# Nanobody mutations at the surface of an HD domain-containing protein

The nanobody studied here covers a largely helical patch on an HD domain-containing protein from Candidatus Saccharibacteria. The patch mixes aliphatic and aromatic side chains with acidic ones, and loops supply part of its surface. All structures and binding effects described below are computational predictions, not laboratory measurements.

Target sequence: METREKALMFFLEARNWPGFSVSWEKHSRNVAKIAEAVAMAVNKYQEEYLKLPSEINVDEAYAAGLLHDIGRTLEENPGLRHPIIGYEFLKSVGLEIPAQISMTHTYYDYHKIDRTEFWEEIDEASTKFTQDYMQTAELTDIDLLIQLADNMGHNSGIMTVSDRFCEILSRHRIRSATDHVRALYNLKQYFDKKAGINIYELFRDEIIRTTMIEPNGIMRERQQITDETEEKL

Starting nanobody: EVQLVESGGGLVQAGGSLRLSCAASGFVFSIHNFGWYRQAPGKQRVVVASISNGGSTDYANSVKGRFTISRDNAKNTVYLQMNSLKPEDTAVYYCARSFGLKGSLLLSWGQGTQVTVSS

Structure prediction before any mutation:
Amino acid sequence: METREKALMFFLEARNWPGFSVSWEKHSRNVAKIAEAVAMAVNKYQEEYLKLPSEINVDEAYAAGLLHDIGRTLEENPGLRHPIIGYEFLKSVGLEIPAQISMTHTYYDYHKIDRTEFWEEIDEASTKFTQDYMQTAELTDIDLLIQLADNMGHNSGIMTVSDRFCEILSRHRIRSATDHVRALYNLKQYFDKKAGINIYELFRDEIIRTTMIEPNGIMRERQQITDETEEKL
Amino acid sequence: EVQLVESGGGLVQAGGSLRLSCAASGFVFSIHNFGWYRQAPGKQRVVVASISNGGSTDYANSVKGRFTISRDNAKNTVYLQMNSLKPEDTAVYYCARSFGLKGSLLLSWGQGTQVTVSS
């Protein structure tokens, strides 16, 4: 069974699982869409401009994007345990690359960002497992790509990393927000260089359509859409 | 390697008691739900008792008041205390790890342990 087909099978099965939500489904489809498009752009630049072999397996990137948050569907309200839950499930079905990315997608720039507040939200065993895993994980370009795509994909569409992070800050307080923003800009710049373009060009019309903040700071449509479309199932 | 190893089964007279243990290794114990299942010859494997990662328990009607599931996160072990055993409880008993409500998303099973209740 091809990696993409197996990922889609589990993605669709998640509709029947306790933590399923339409918001999760839309977010995950957008992350996969971003990962696929950026991987293709990177490979095109490598092959056509640099005359080098393709660098990123597009099907693996798509599959990893589609499944990166599947841990949120396996339980109701898993919170910051969702990376481990997704990891354990994906390992159990033999999807090794998506399993690693389930762990790593949340923890961009792991060694440089203080995440003490994250450990306060989960138990000691989960904390230790996460810390041990991230200490030795060997991140690939697919890991980095999903970290970037997760911070561009929203249930309402595709955003710049800036707009996506500001949307997150509107719902959560984050210590070390400056370090998070710097890391996300660095991820974006890394893939701009690998693709030989501003990767926002791949999603220009969708980014414009998805922007929800009006010039006068009124967030009426964003608030209304978020309340209606983030049903908890 | 993921392992769930059941023990404590055996032959017992009706009205007796047994305690089953399930030793777990190779995965993060604390985030999982667990269940005890049983399979009589020629029948489907059915849930007997479940325990969530938060400690909430649920029981099949046929065993309520007689069986007690518990977990010890420090020892990575799940237990099933079986009291007032009946011949109808004769089956192979399996430990399973899962996600979701009442063990709905099963990930792996143990090899099982035989419980035989004589009249």

Residues are numbered sequentially along each chain, without an antibody numbering scheme. The target's nonpolar surface includes Trp17, Leu74, Ile84, Ile85, Phe89 and Phe129, while Glu75, Glu88 and Asp123 offer carboxylates. The nanobody meets them with two of its binding loops, CDR1 and CDR3. Each mutant is made from and compared with the current lead, the best design so far, which is initially the starting nanobody.

Mutant 1. F99L, in CDR3, lowers predicted affinity. The binder's Phe99 lies against target Leu74, Glu75, Ile85 and Glu88, whereas the smaller leucine touches Ile85 and Phe89. Hydrogen bonds disappear too: binder Asn33 lets go of target Glu75, and the backbone of binder Gly100 releases both Leu74 and Glu75. The ring may therefore position the surrounding loops as well as cover surface.

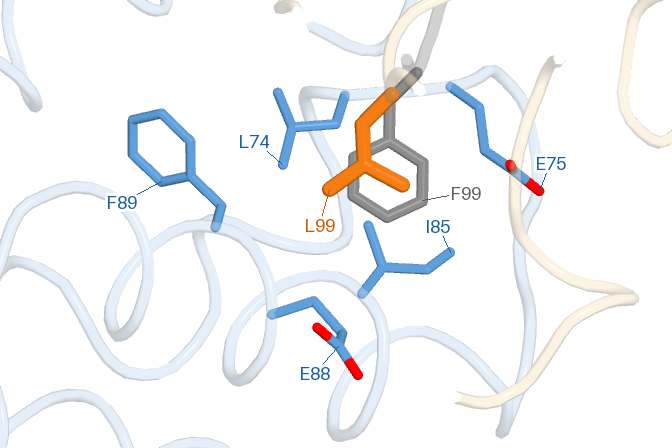
F99L beside target Leu74, Glu75, Ile85, Glu88 and Phe89, with the old side chain gray, the new one orange and target residues blue. Each close-up shows one of several predicted models, with close polar atoms joined by dashes; the discussion ignores those that don't recur across predictions.

Mutant 2. F27W, in CDR1, is expected to give a far weaker binder. The binder's Phe27 only grazes target Glu88, yet with tryptophan the nanobody has no reliable placement on the target. So marginal a contact does not explain the result, though the larger ring might disturb the shape of CDR1.

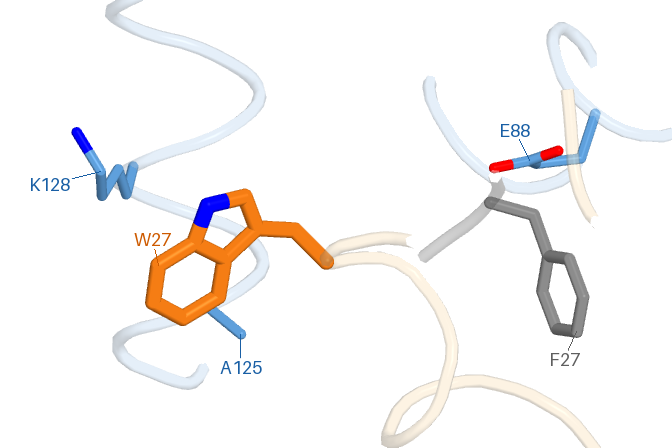
F27W overlaid on the current lead's pose, near target Glu88, Ala125 and Lys128.

Mutant 3. With H32D, in CDR1, predicted affinity falls sharply. The binder's His32 rests against target Glu88, and the aspartate mutant yields no convincing complex. Placing a carboxylate beside that glutamate plausibly creates repulsion between like charges, while also removing the flat face of the histidine ring.

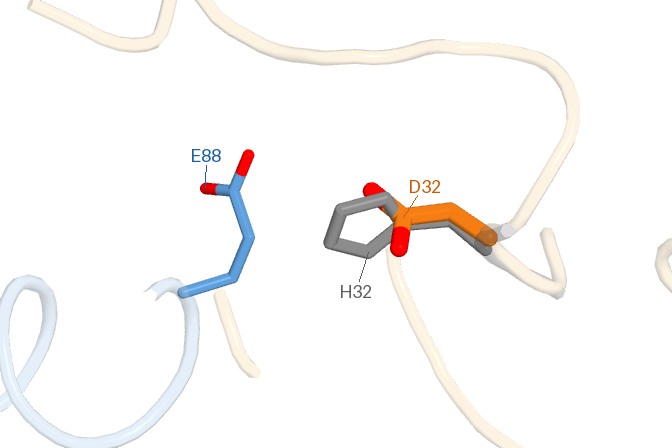
H32D overlaid on the current lead's pose, beside target Glu88.

Mutant 4. G100Y, in CDR3, is predicted to be very harmful. The binder's Gly100 uses its backbone to hydrogen-bond with target Glu75 and with the backbone of target Leu74. With tyrosine, the binding mode becomes uncertain. Backbone pairing requires two chains to approach closely, and a bulky ring may prevent that approach.

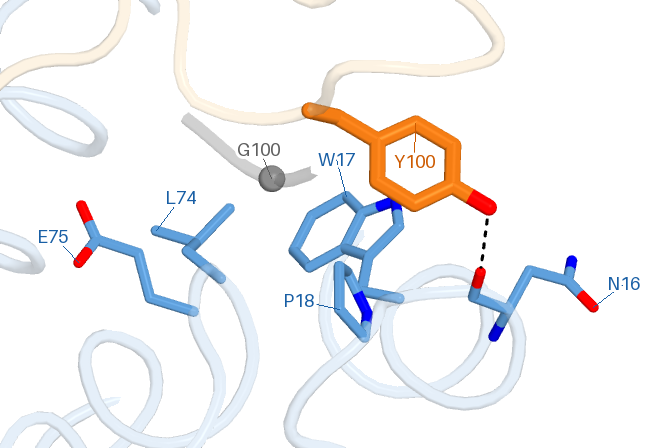
G100Y with target Asn16, Trp17, Pro18, Leu74 and Glu75.

Mutant 5. G100R brings a large fall in predicted affinity. Arginine could in principle pair with target Glu75, but no dependable arrangement emerges to replace the one held by glycine's backbone bonds. Since a flexible cation fares as poorly as an aromatic ring, the position probably needs glycine's small size or its unusual backbone freedom.

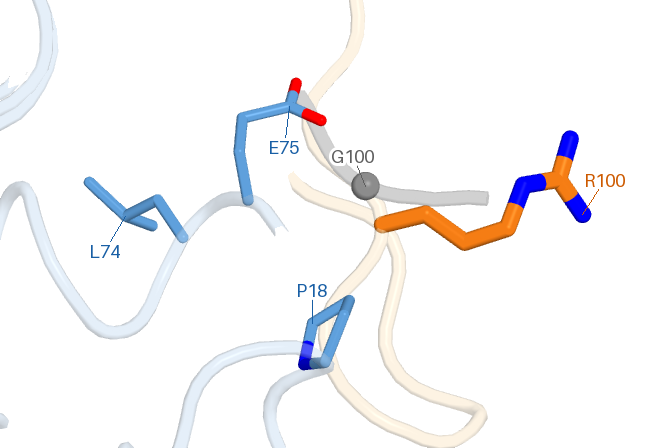
G100R overlaid on the current lead's pose, near target Pro18, Leu74 and Glu75.

Mutant 6. The H32F mutant is expected to be a much weaker binder. Phenylalanine keeps a flat ring where histidine meets target Glu88, but the nanobody can no longer be placed with confidence. It is somewhat larger and lacks histidine's polar nitrogens, so it may be a poorer neighbour for a carboxylate.

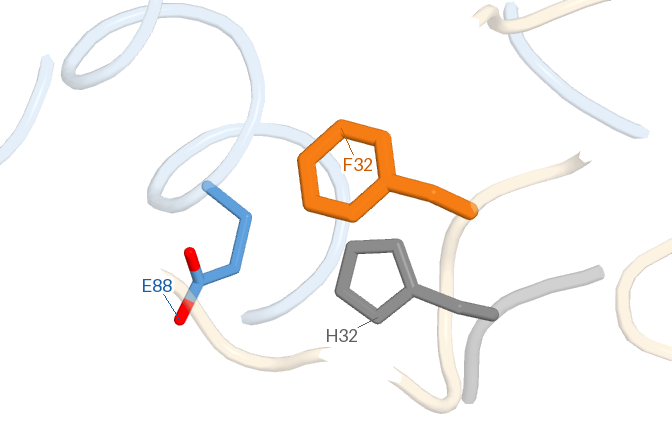
H32F beside target Glu88.

Mutant 7. H32W sends predicted affinity steeply down. The compact histidine against target Glu88 becomes a double ring, and the complex is left poorly defined. Tryptophan does carry a hydrogen-bond donor, so that feature alone seems insufficient. Together, the substitutions at binder position 32 suggest a preference for a modestly sized polar ring without negative charge.

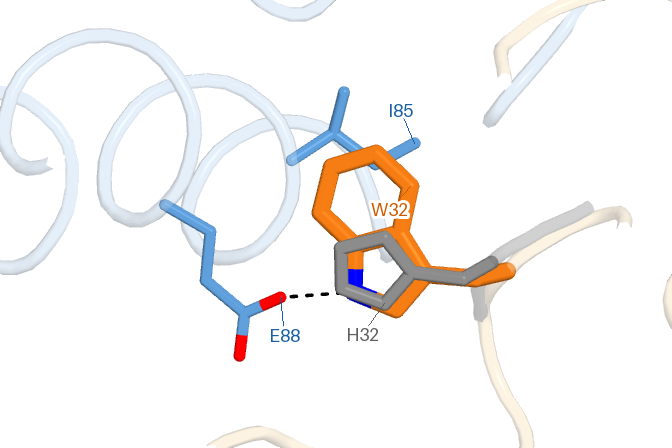
H32W with target Ile85 and Glu88.

Mutant 8. R97I, at the base of CDR3, is predicted to be severely harmful. The binder's Arg97 forms a salt bridge with target Glu88. Isoleucine has neither the charge nor the reach to do so, and no trustworthy binding geometry remains. Covering a carboxylate costs it contact with water, and the arginine probably compensates for that cost.

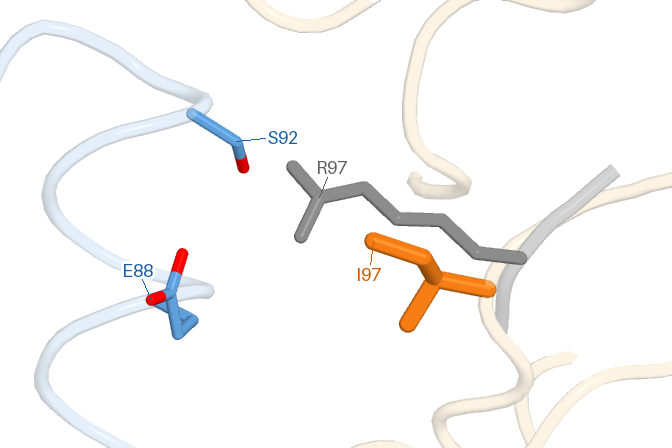
R97I with target Glu88 and Ser92.

Mutant 9. With S30N, in CDR1, predicted affinity rises. The binder's Ser30 hydrogen-bonds to Asp123 in a target loop, and asparagine keeps the same partner. The contacts alone do not account for the gain, although the longer amide side chain may reach the carboxylate at a better distance or angle. This mutant becomes the current lead.

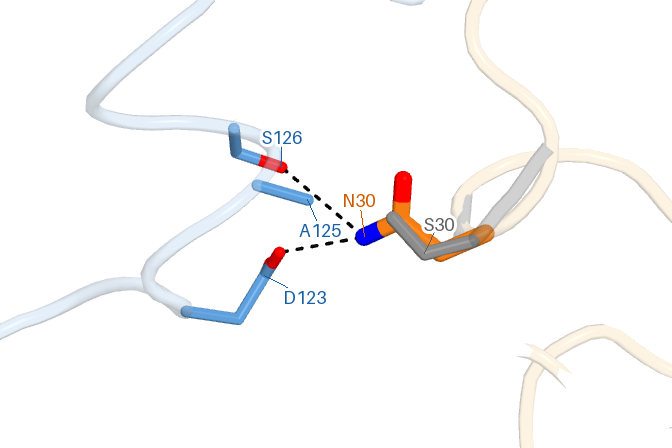
S30N with target Asp123, Ala125 and Ser126.

Mutant 10. I31V, in CDR1, is expected to give a stronger binder. In the current lead, Ile31 touches target Arg81, Ile84 and Ile85. Valine, one carbon smaller, gives up Arg81 but stays against both isoleucines, while binder Val28 gains packing against target Glu88. Trimming the side chain may let CDR1 settle more comfortably onto the helix while preserving the nonpolar match. I31V is carried forward with S30N.

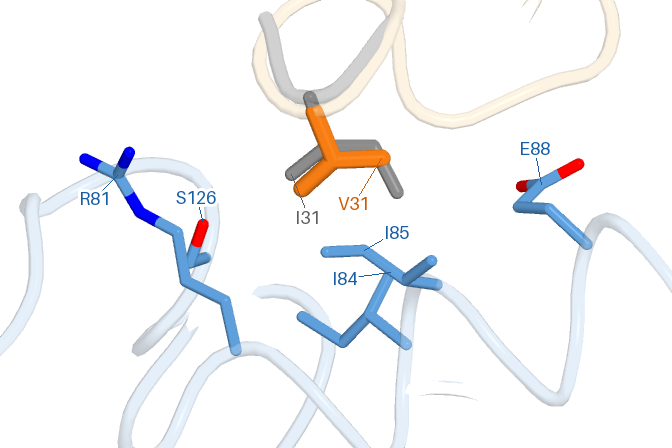
I31V with target Arg81, Ile84, Ile85, Glu88 and Ser126.

Mutant 11. F99L, now added to S30N and I31V, causes a large drop in predicted affinity. Here the binder's Phe99 spans target Leu74, Glu75, Ile85, Glu88 and Phe89, and leucine retains only Glu88 and Phe89. Binder Asn33 and Gly100 again lose their hydrogen bonds to the target loop. A new bond from binder Asn53 to target Glu75 apparently cannot make up for them.

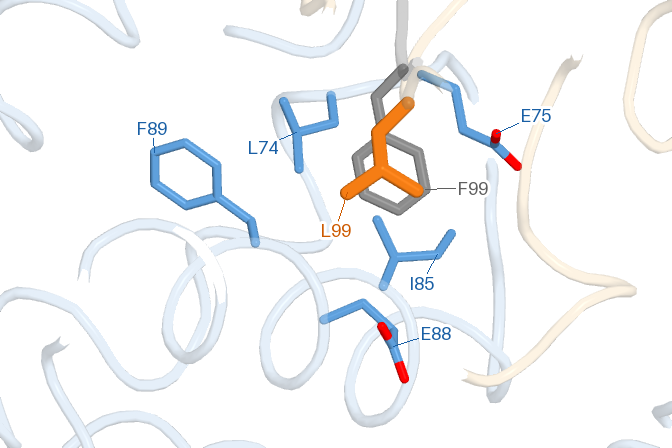
F99L in the S30N and I31V background, with target Leu74, Glu75, Ile85, Glu88 and Phe89.

Mutant 12. L105V, in CDR3, is predicted to be helpful. The binder's Leu105 sits against target Trp17 and Phe89. Valine keeps both and, despite being shorter, adds target Leu74, although binder Leu107 loses touch with Phe89. A side chain that branches close to the backbone may fit this hydrophobic cluster more snugly. The current lead now carries S30N, I31V and L105V.

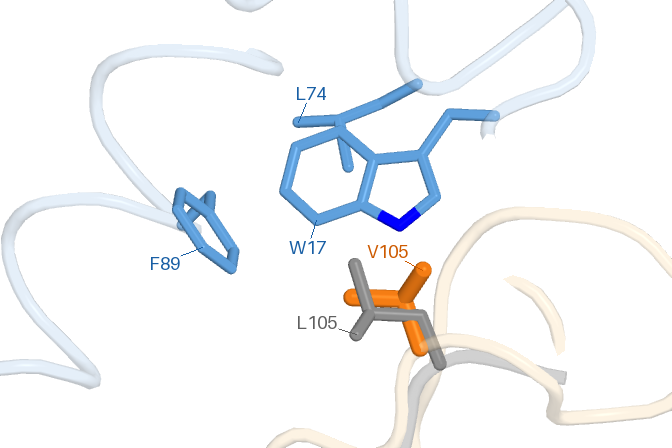
L105V with target Trp17, Leu74 and Phe89.

Mutant 13. F99L on this updated lead is expected to make a far weaker binder. This time leucine keeps most of the ring's partners, touching target Leu74, Ile85, Glu88 and Phe89 and missing only Glu75. Even so, the hydrogen bonds from binder Asn33 and Gly100 vanish, and binder Asn53 again takes up Glu75. Those bonds are lost in every background tested, which suggests that supporting them is a central job of the phenylalanine.

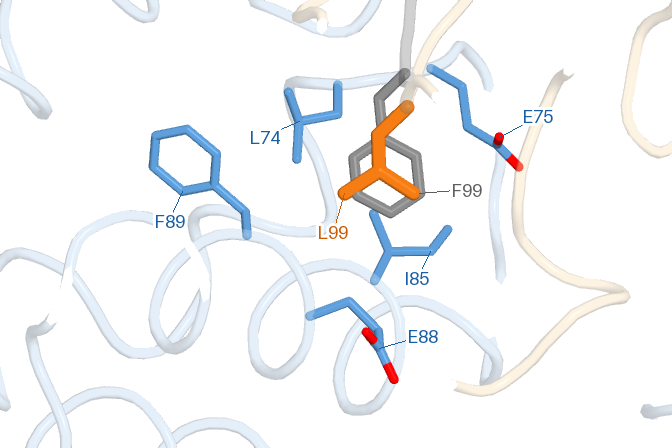
F99L in the background that includes L105V, with target Leu74, Glu75, Ile85, Glu88 and Phe89.

Mutant 14. V105I is predicted to be harmless, leaving affinity about the same. Isoleucine meets target Trp17, Leu74 and Phe89 just as valine does, and binder Leu107 regains its contact with Phe89. Both valine and isoleucine branch at the first side-chain carbon, unlike leucine, so shape may matter more than size here. With no clear gain, the current lead keeps Val105.

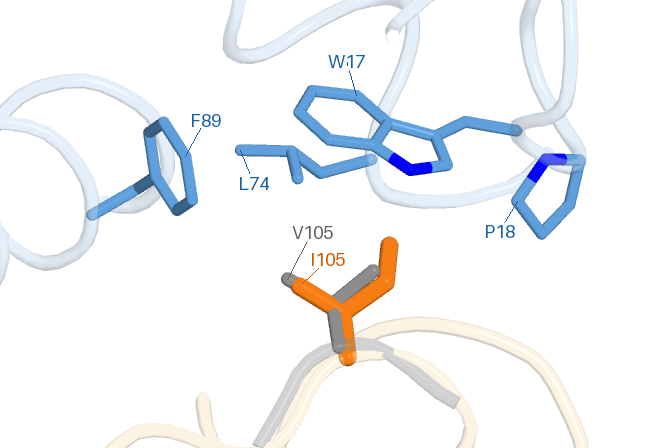
V105I with target Trp17, Pro18, Leu74 and Phe89.

Mutant 15. When H32F is made in the current lead, predicted affinity falls. The penalty is milder than in the starting nanobody, and phenylalanine now lies against target Glu88 as histidine does. The accumulated mutations may help hold the complex together. The unchanged contact does not explain the loss, but a preference for a polar ring beside the carboxylate would fit.

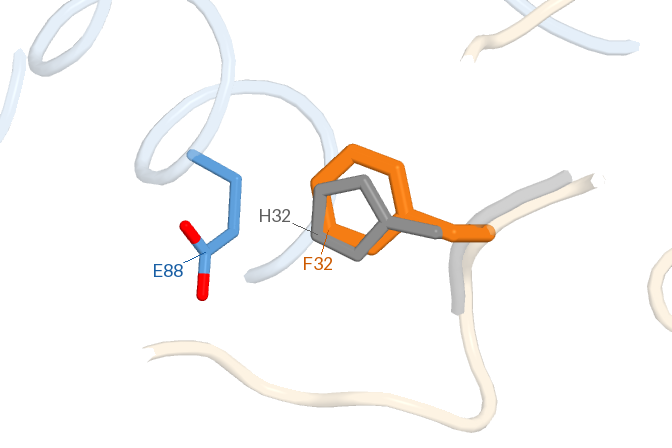
H32F in the S30N, I31V and L105V background, beside target Glu88.

Mutant 16. L107D, in CDR3, is predicted to be highly harmful. The binder's Leu107 touches only target Ser92 in the current lead, yet aspartate leaves the nanobody without a well-defined position. The mutation removes nonpolar surface and introduces negative charge in the neighbourhood of target Glu88 and Phe89. Repulsion or the cost of partly burying that charge could be responsible.

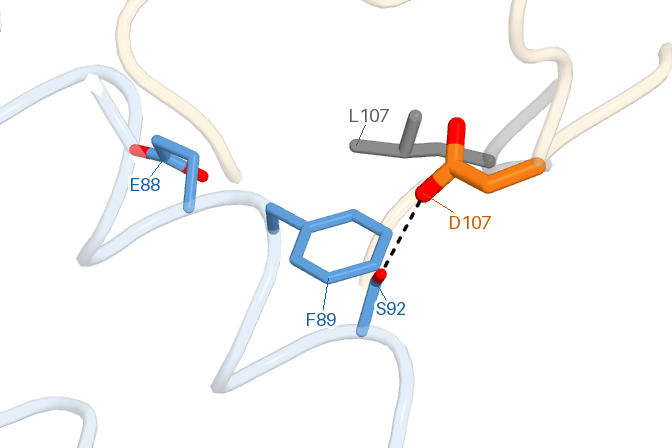
L107D with target Glu88, Phe89 and Ser92.

Mutant 17. V31H, in CDR1, greatly reduces predicted affinity. Histidine keeps valine's contacts with target Ile84 and Ile85, reaches Arg81 and hydrogen-bonds to Ser126. Binder Asn53 also bonds to target Glu75, and binder Leu107 touches target Phe89. However, binder Arg97 loses its salt bridge to Glu88, while binder Asn33 and Phe99 both part from Glu75. The larger residue probably shifts the nanobody, gaining contacts at the expense of more valuable ones. Val31 stays.

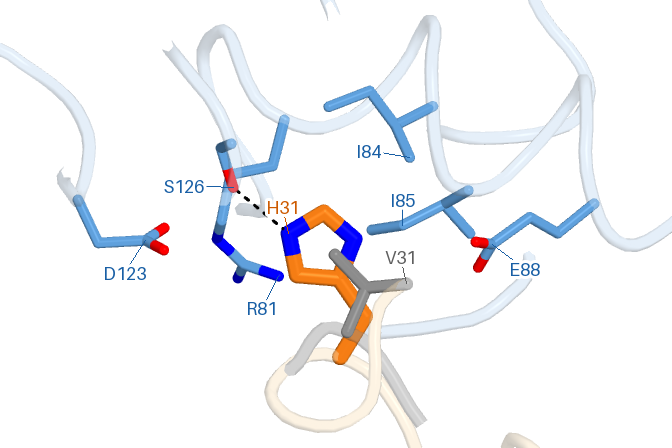
V31H with target Arg81, Ile84, Ile85, Glu88, Asp123 and Ser126.

The best design overall is mutant 12, which combines S30N, I31V and L105V. It is expected to be a much stronger binder than the starting nanobody, and its interface is modelled with confidence.

Final nanobody: EVQLVESGGGLVQAGGSLRLSCAASGFVFNVHNFGWYRQAPGKQRVVVASISNGGSTDYANSVKGRFTISRDNAKNTVYLQMNSLKPEDTAVYYCARSFGLKGSVLLSWGQGTQVTVSS

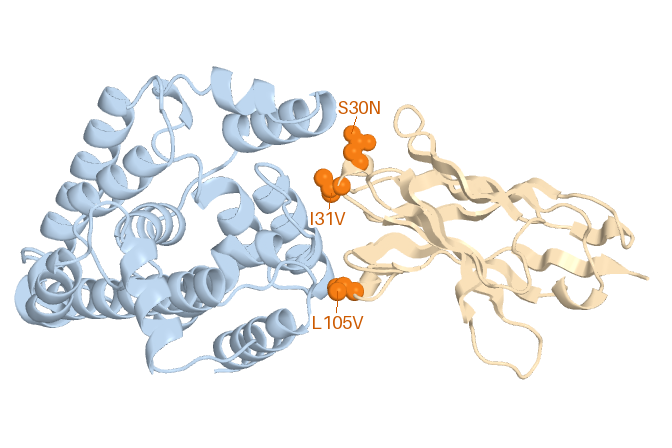
The whole final complex, with the target pale blue, the binder pale orange and the side chains changed by S30N, I31V and L105V as orange spheres.

For this target, the predictions favor a binder that gives each carboxylate a suitable partner. Target Glu88 is best served by the positive charge of binder Arg97 and the compact polar ring of His32, and target Asp123 by the amide of binder Asn30. The target loop at Leu74 and Glu75 takes hydrogen bonds from binder Asn33 and the Gly100 backbone, apparently supported by the aromatic ring of Phe99.

On the nonpolar surface, the predictions favor compact, branched side chains: valine at binder position 31 against target Ile84 and Ile85, and valine or isoleucine at binder position 105 against target Trp17, Leu74 and Phe89. They also support keeping binder Phe27 and Leu107. They argue against negative charge at binder positions 32 and 107, larger rings at 27 and 32, histidine at 31, leucine at 99 and bulky replacements for Gly100. Added contacts are not expected to pay when they displace the salt bridge or the hydrogen bonds to the target loop.